User: What surface does the binder cover on this target, the C-terminal part of a TonB protein from Sphingobacterium lactis?

Target: MRKIKYLIAVLFLLQLFSLSAQTNMTVGEFEYDDIKFIVTSHESFYLIRPAESTNILANPETIDDYPTERVRELIKIDGSTDWKSYVKELSDWNQVVGRGESIIAHFRCNGNGEILSLAFSTDKSTKFRNISIGMLYKMIMDKSNLKFTSPNDMHKKMNQINFSIIYDIE

Starting minibinder, 63 residues: MSPYLASLIDILKEKIKNTPNKDSPVGKLLQNALERVKKTDDEKEKERIAFEGLKKARSYKKK

Co-folded model of the target and the binder:
Amino acid sequence: MRKIKYLIAVLFLLQLFSLSAQTNMTVGEFEYDDIKFIVTSHESFYLIRPAESTNILANPETIDDYPTERVRELIKIDGSTDWKSYVKELSDWNQVVGRGESIIAHFRCNGNGEILSLAFSTDKSTKFRNISIGMLYKMIMDKSNLKFTSPNDMHKKMNQINFSIIYDIE
Amino acid sequence: MSPYLASLIDILKEKIKNTPNKDSPVGKLLQNALERVKKTDDEKEKERIAFEGLKKARSYKKK
Repeated sequence: MRKIKYLIAVLFLLQLFSLSAQTNMTVGEFEYDDIKFIVTSHESFYLIRPAESTNILANPETIDDYPTERVRELIKIDGSTDWKSYVKELSDWNQVVGRGESIIAHFRCNGNGEILSLAFSTDKSTKFRNISIGMLYKMIMDKSNLKFTSPNDMHKKMNQINFSIIYDIE
Repeated sequence: MSPYLASLIDILKEKIKNTPNKDSPVGKLLQNALERVKKTDDEKEKERIAFEGLKKARSYKKK
């Protein structure tokens, strides 16, 4: 004789587990503040970028027309982590915090600290919503004040300075 | 190599550099992830290994 109560309890527990593992991110296009974004799925993360972005396979860093990908270690970037405080201002912060998820911001800048491209990588189990990442993008683009320092101001001779910052959310 | 994979590798390297004891569990985990990335030929697998290594490493700060 089967006990339907045990089956219902098991199905309910499986449903609770499924809901807790759910992501609030949807693959595909979305819009925030008249900016169109694309979410794509990679093996272990979602990538979120503006649809008109040029941050895919950006040109290598150069100085005086020589590739300088290793020169970045000589460049200090002030303000590169300021965006982490904006994450805490997002409306879904209380759903995100305490889960041990991360978000990575991918910057491509010119030598004057202007952001040419900005994209994000999240866990596939992220509780960030598409709209919240759109808001984060806008806050960073509106508020960032990046400052580069290097020997002999070499950063001013560079057409691209690429870097990424991970925020490991507790 | 995609810029996103390059970014993950750079973050791995930076976390290794900033780990005071390279022989700690987290230090060994990070170095192992970077070495497996180097030995793997497939870019999607490199991305998986790098990202999962970073994910595992962040739990060690809670001990």

Expert: It covers a face of strands and loops. Binder helix 1 lies over the target's Phe45, Leu47, Ile104, His106 and Ile166, while helix 3 reaches loops bearing Glu43, Gly100 and Asp123. All structures and binding effects here are computed by a model, with nothing measured.

User: With the starting binder as the baseline, what does Lys15Tyr in helix 1 do?

Expert: Predicted affinity falls sharply. Tyrosine touches target Ile166 and hydrogen-bonds to Asp168, but gives up lysine's salt bridge to that aspartate, which suggests the charge matters.

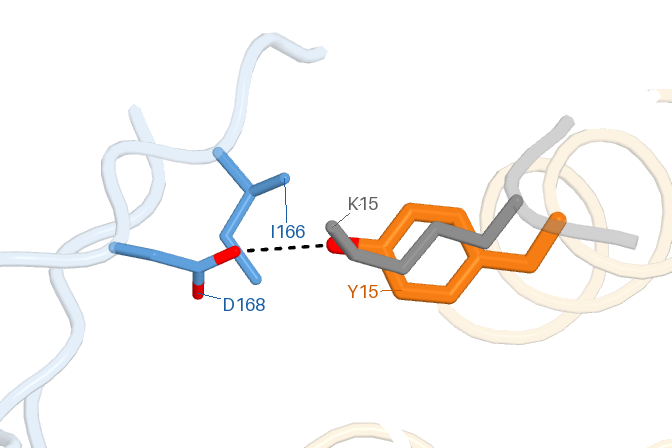
Lys15Tyr by target Ile166 and Asp168, with the old side chain gray, the new one orange and target residues blue. Only one of the repeated predictions is pictured each time, with dashes for its possible hydrogen bonds; the discussion ignores those that don't recur across predictions.

User: What about Asp10His, Lys15Glu and Lys62Phe together?

Expert: They are predicted to be very damaging. His10 hydrogen-bonds to target Arg72 and Phe62 meets Asp168, but Glu15 makes no lasting contact. Losing the salt bridge again may contribute.

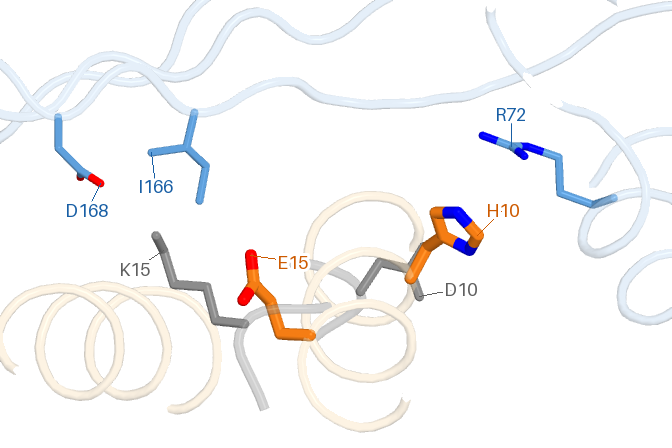
Asp10His and Lys15Glu with target Arg72, Ile166 and Asp168.

User: And Ile11Thr with Lys44Glu?

Expert: Predicted affinity drops steeply, and the binder cannot be placed reliably. Its Lys44 only grazes target Glu43, whereas Ile11 rests against Ile104 and Ile166, a greasy patch that probably suits small, polar threonine poorly.

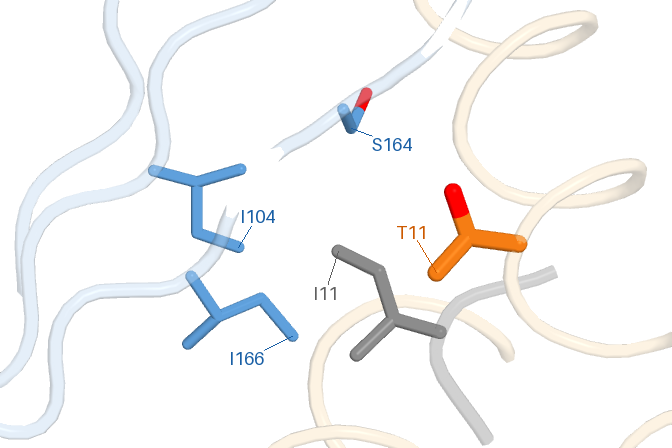
Ile11Thr near target Ile104, Ser164 and Ile166.

User: How do Tyr4Phe, Leu29Met and Arg58Tyr fare?

Expert: The model predicts heavy damage and leaves the pose uncertain. In the baseline, Leu29 is off the interface, Tyr4 touches target Leu47 and His106, and Arg58 bonds to Gly100, Ser102 and Asp123. Disrupting that polar network is one plausible cause.

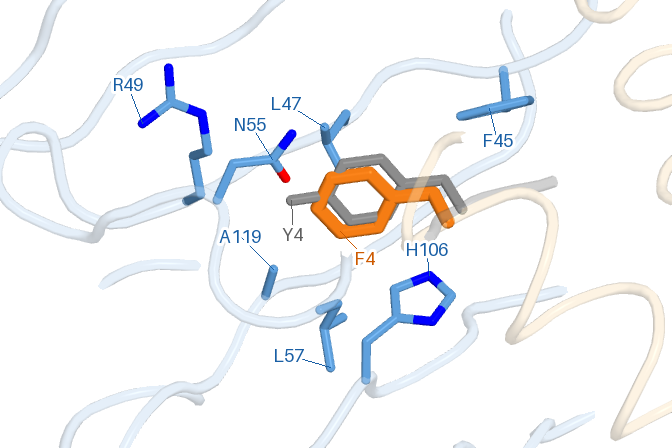
Tyr4Phe among target residues including Phe45, Leu47 and His106.

User: What happens with Ser2Phe, Lys55Glu and Arg58His?

Expert: Predicted affinity falls a long way, and the binder shifts. Position 2 stays out of contact. His58 reaches the target backbone at Gly100 and Ile169 but loses arginine's salt bridge to Asp123, while Glu55 brings a negative charge near that aspartate, probably repelling it.

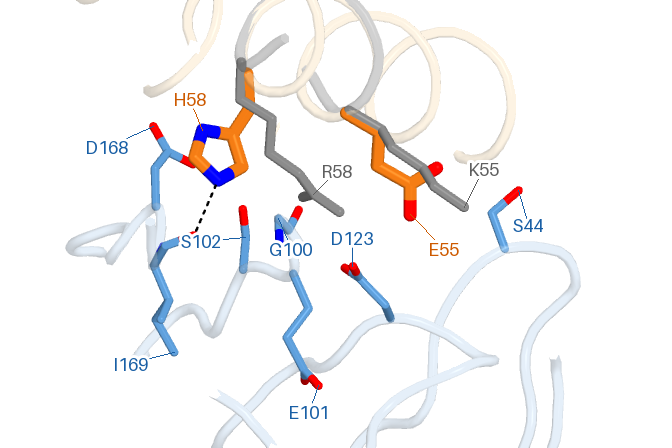
Arg58His and Lys55Glu near target Gly100, Ser102, Asp123 and Ile169.

User: And Tyr4Trp with Phe51Tyr?

Expert: This pair is predicted to be advantageous and becomes the baseline. Trp4 adds target Ala119 to its contacts. Tyr51, in helix 3, keeps the ring against Ser44 and Phe45, reaches Ile104, and hydrogen-bonds to Asp123's side chain and backbone, which phenylalanine cannot do without a hydroxyl. Either swap could account for the gain.

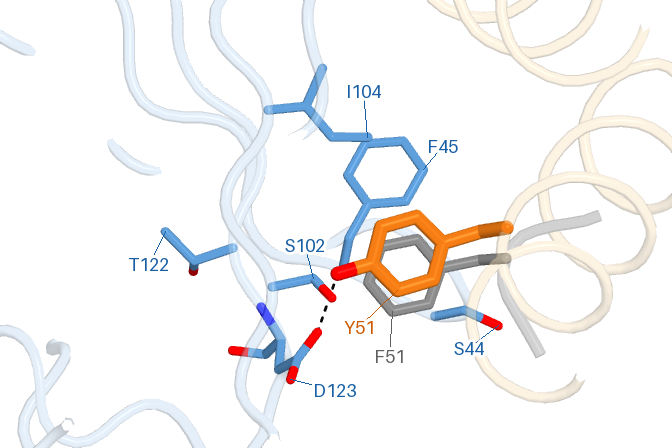
Phe51Tyr with target Ser44, Phe45, Ile104 and Asp123.

User: How about Ser7Val, Ile11Thr and Glu47Thr?

Expert: Predicted affinity plunges, with no dependable binding arrangement. Valine cannot make Ser7's hydrogen bond to target Ser164, threonine may be too short for Glu47's bond to His42, and position 11 again loses nonpolar bulk.

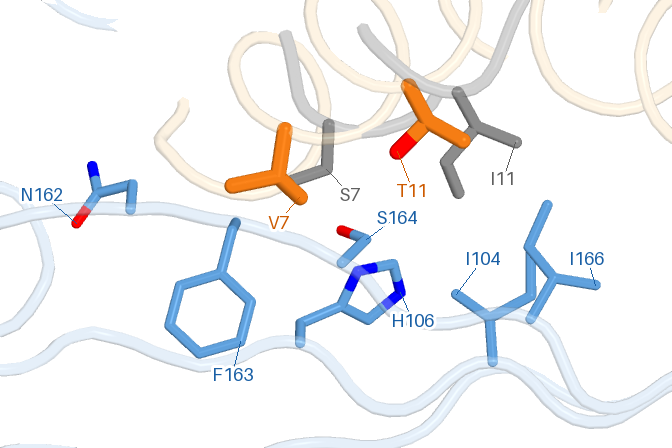
Ser7Val and Ile11Thr beside target Ile104, His106, Ser164 and Ile166.

User: What do Met1Val, Ile11Tyr and Lys15Arg do?

Expert: They are predicted to be strongly damaging. Position 1 has little contact either way. Tyr11 keeps target Ile166 but loses Ile104, and Arg15 misses Asp168 despite its charge, so shape may matter at both sites.

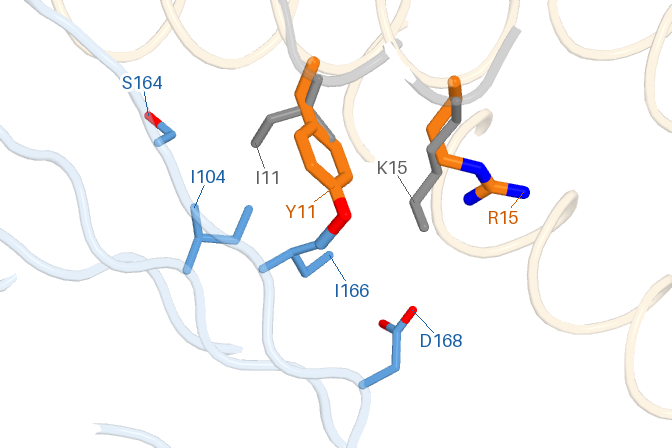
Ile11Tyr and Lys15Arg near target Ile104, Ile166 and Asp168.

User: And Glu47Gln with Arg58Glu?

Expert: A large fall in affinity is predicted. Gln47 preserves the contacts with target His42 and Phe45. Glu58 loses arginine's hydrogen bonds and its salt bridge, here to Asp168, making charge reversal beside an acidic loop the likelier cause.

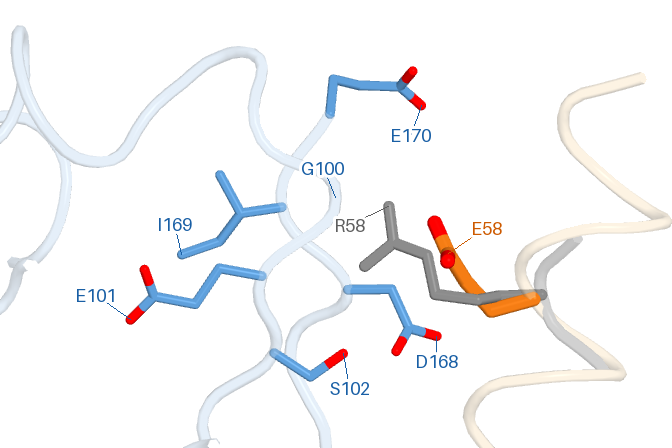
Arg58Glu with target Gly100, Glu101, Ser102 and Asp168.

User: What about Asp10Gly, Asp42Ser and Lys55Gln?

Expert: These are predicted to be severely damaging, and the pose is unresolved. Asp42 has no regular partner, but two salt bridges are removed: Asp10 to target Arg72 and Lys55 to target Asp123. Glycine may also loosen helix 1.

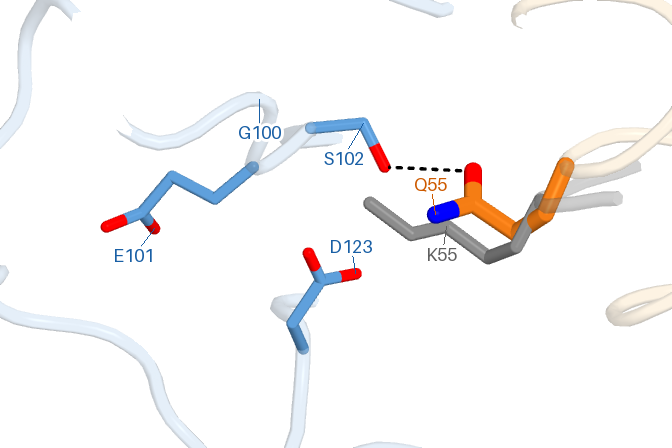
Lys55Gln near target Gly100, Ser102 and Asp123.

User: How does a design with Glu52Leu and Lys55Arg compare?

Expert: Predicted affinity falls, though less drastically. Arg55 retains lysine's bonds to target Gly100, Ser102 and Asp123. Leu52 still touches target Ser44 but cannot hydrogen-bond to it, which may explain the cost.

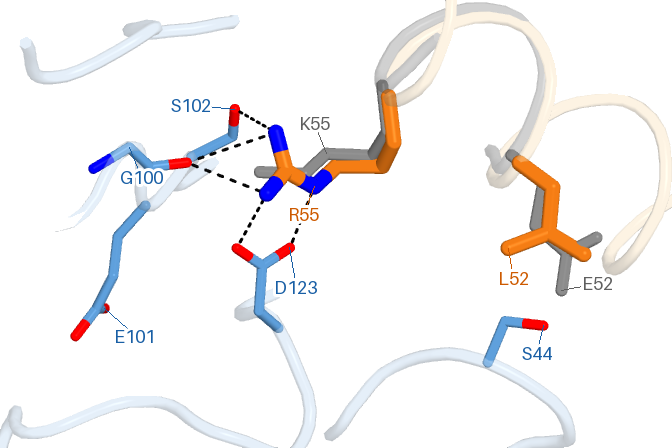
Lys55Arg and Glu52Leu with target Ser44, Gly100, Ser102 and Asp123.

User: And Leu8Phe alone?

Expert: Predicted affinity rises, and this design becomes the baseline. Leucine touches only target Phe45, whereas the larger ring also reaches Ile104 and Ser121, apparently filling the nonpolar patch better. Meanwhile, binder Arg58 takes over the pairing with Asp123 from Lys55.

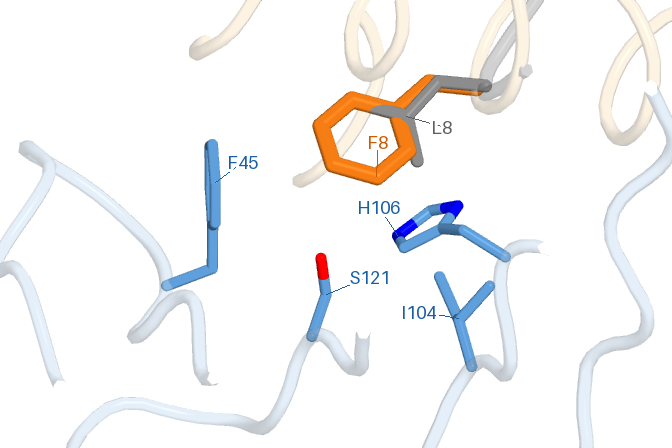
Leu8Phe among target Phe45, Ile104, His106 and Ser121.

User: What does Lys55Gln do by itself?

Expert: It is predicted to be tolerated, with little change, so the baseline stays. Lys55 now has no persistent contact to lose, and glutamine hydrogen-bonds to target Asp123. The positive charge seems dispensable in this setting.

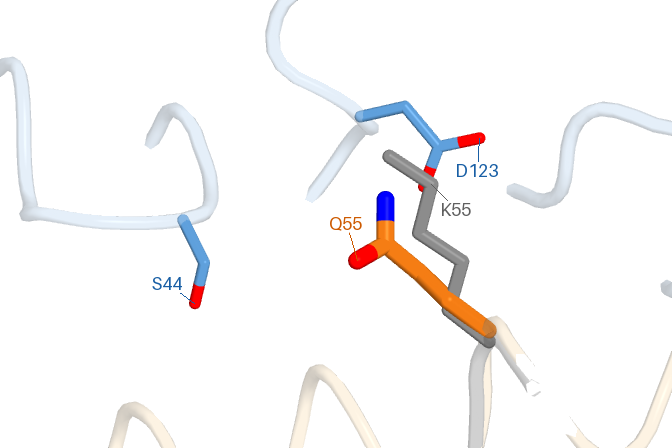
Lys55Gln with target Ser44 and Asp123.

User: How about Trp4Leu, Tyr60Glu and Lys62Arg?

Expert: The combination is predicted to be advantageous and is carried forward as the baseline. Leu4 trades target Ala119 for Phe45 while keeping Leu47 and His106. Unlike the unengaged lysine, Arg62 hydrogen-bonds to the target backbone at Gly98 and Glu170. Position 60 stays off the interface, and no single swap can be credited.

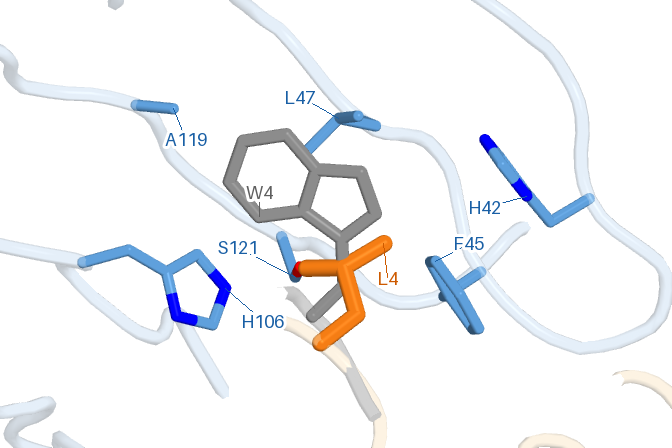
Trp4Leu near target Phe45, Leu47, His106 and Ala119.

User: And Tyr51Gln with Arg58Glu?

Expert: Predicted affinity collapses, and no trustworthy pose emerges. The design removes the ring against target Phe45 and Ile104 and reverses a charge paired with Asp123, probably undoing both holds of helix 3 there.

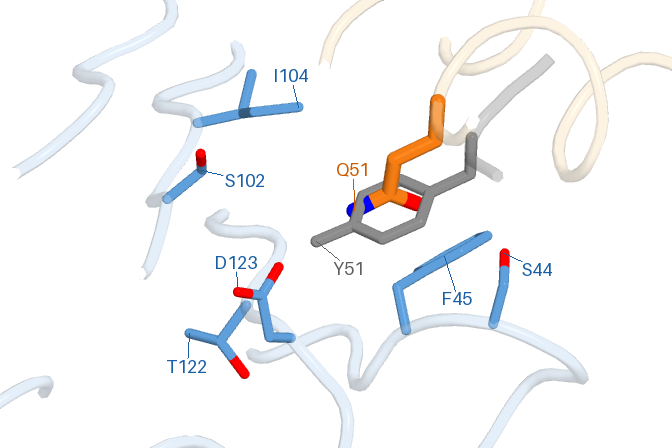
Tyr51Gln with target Ser44, Phe45, Ile104 and Asp123.

User: What comes of Leu54Met with Arg58His?

Expert: The pair is predicted to be tolerated, about level with the baseline, which is retained. Met54 only brushes target Ile104 and Ile166. His58 loses the salt bridge but bonds to the Gly100 and Ile169 backbone, and binder Lys55 picks up Asp123. That may compensate, as Glu55 could not in the earlier His58 design.

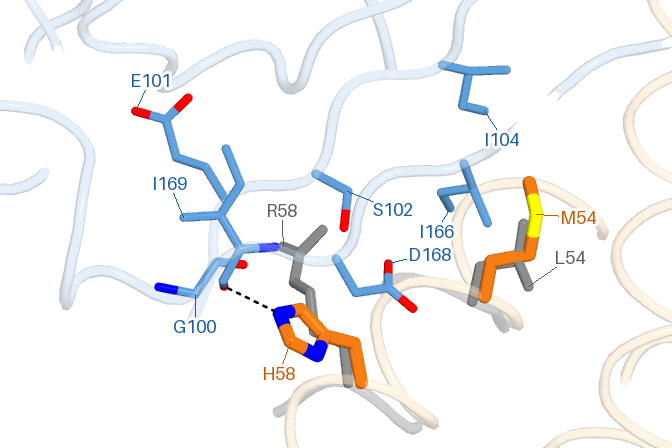
Arg58His and Leu54Met near target Gly100, Ile104, Ile166 and Ile169.

User: And Ser7Asp, Phe8Leu and Glu45Leu?

Expert: Together they are predicted to be highly damaging, leaving the binder's placement in doubt. Leu45 removes a negative charge near target Glu43, but Asp7 may upset serine's bonds to His106 and Ser164, and Leu8 undoes an earlier gain.

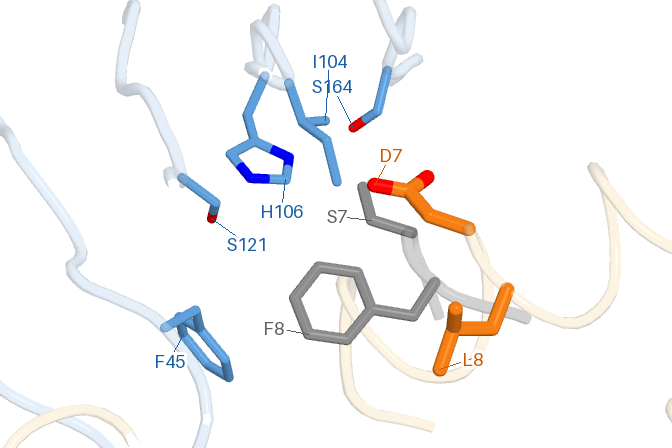
Ser7Asp and Phe8Leu laid onto the baseline's pose, with target Phe45, Ile104, His106 and Ser164.

User: Which design is best overall?

Expert: The one carrying Tyr4Leu, Leu8Phe, Phe51Tyr, Tyr60Glu and Lys62Arg. Its predicted affinity is far above the starting binder's, and its interface is modelled with confidence.

Final binder: MSPLLASFIDILKEKIKNTPNKDSPVGKLLQNALERVKKTDDEKEKERIAYEGLKKARSEKRK

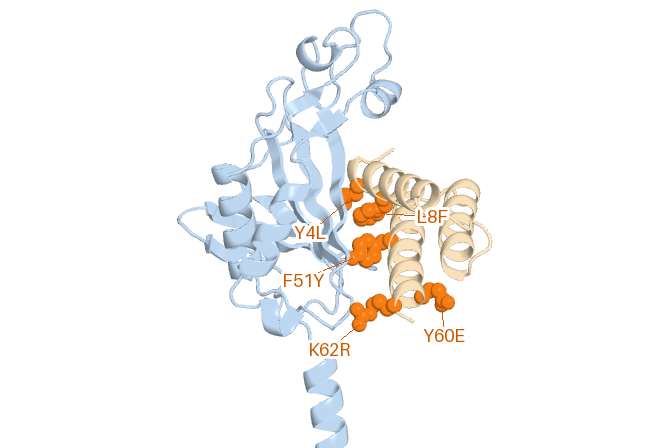
The final complex, with the target pale blue, the binder pale orange and side chains that differ from the start as orange spheres.

User: So what does this target want from a binder?

Expert: The predictions favor a nonpolar center with polar contacts around it. Binder Leu4, Phe8 and Ile11 cover the target's Phe45, Leu47, Ile104 and Ile166, with Phe8 the only gain shown by a lone swap. Tyr51 supplies both a ring for that patch and a hydroxyl for Asp123.

At the edges, they favor binder Lys15 for target Asp168, arginines at 58 and 62 for the loops around Gly100, and small, polar Ser7 for His106 and Ser164. Histidine can serve at 58, apparently when Lys55 covers Asp123. Binder Asp10 and Glu52 seem worth keeping for target Arg72 and Ser44.

They disfavor acids at binder positions 55 and 58, threonine or tyrosine at 11, and replacing Lys15, though most of that evidence comes from combined swaps.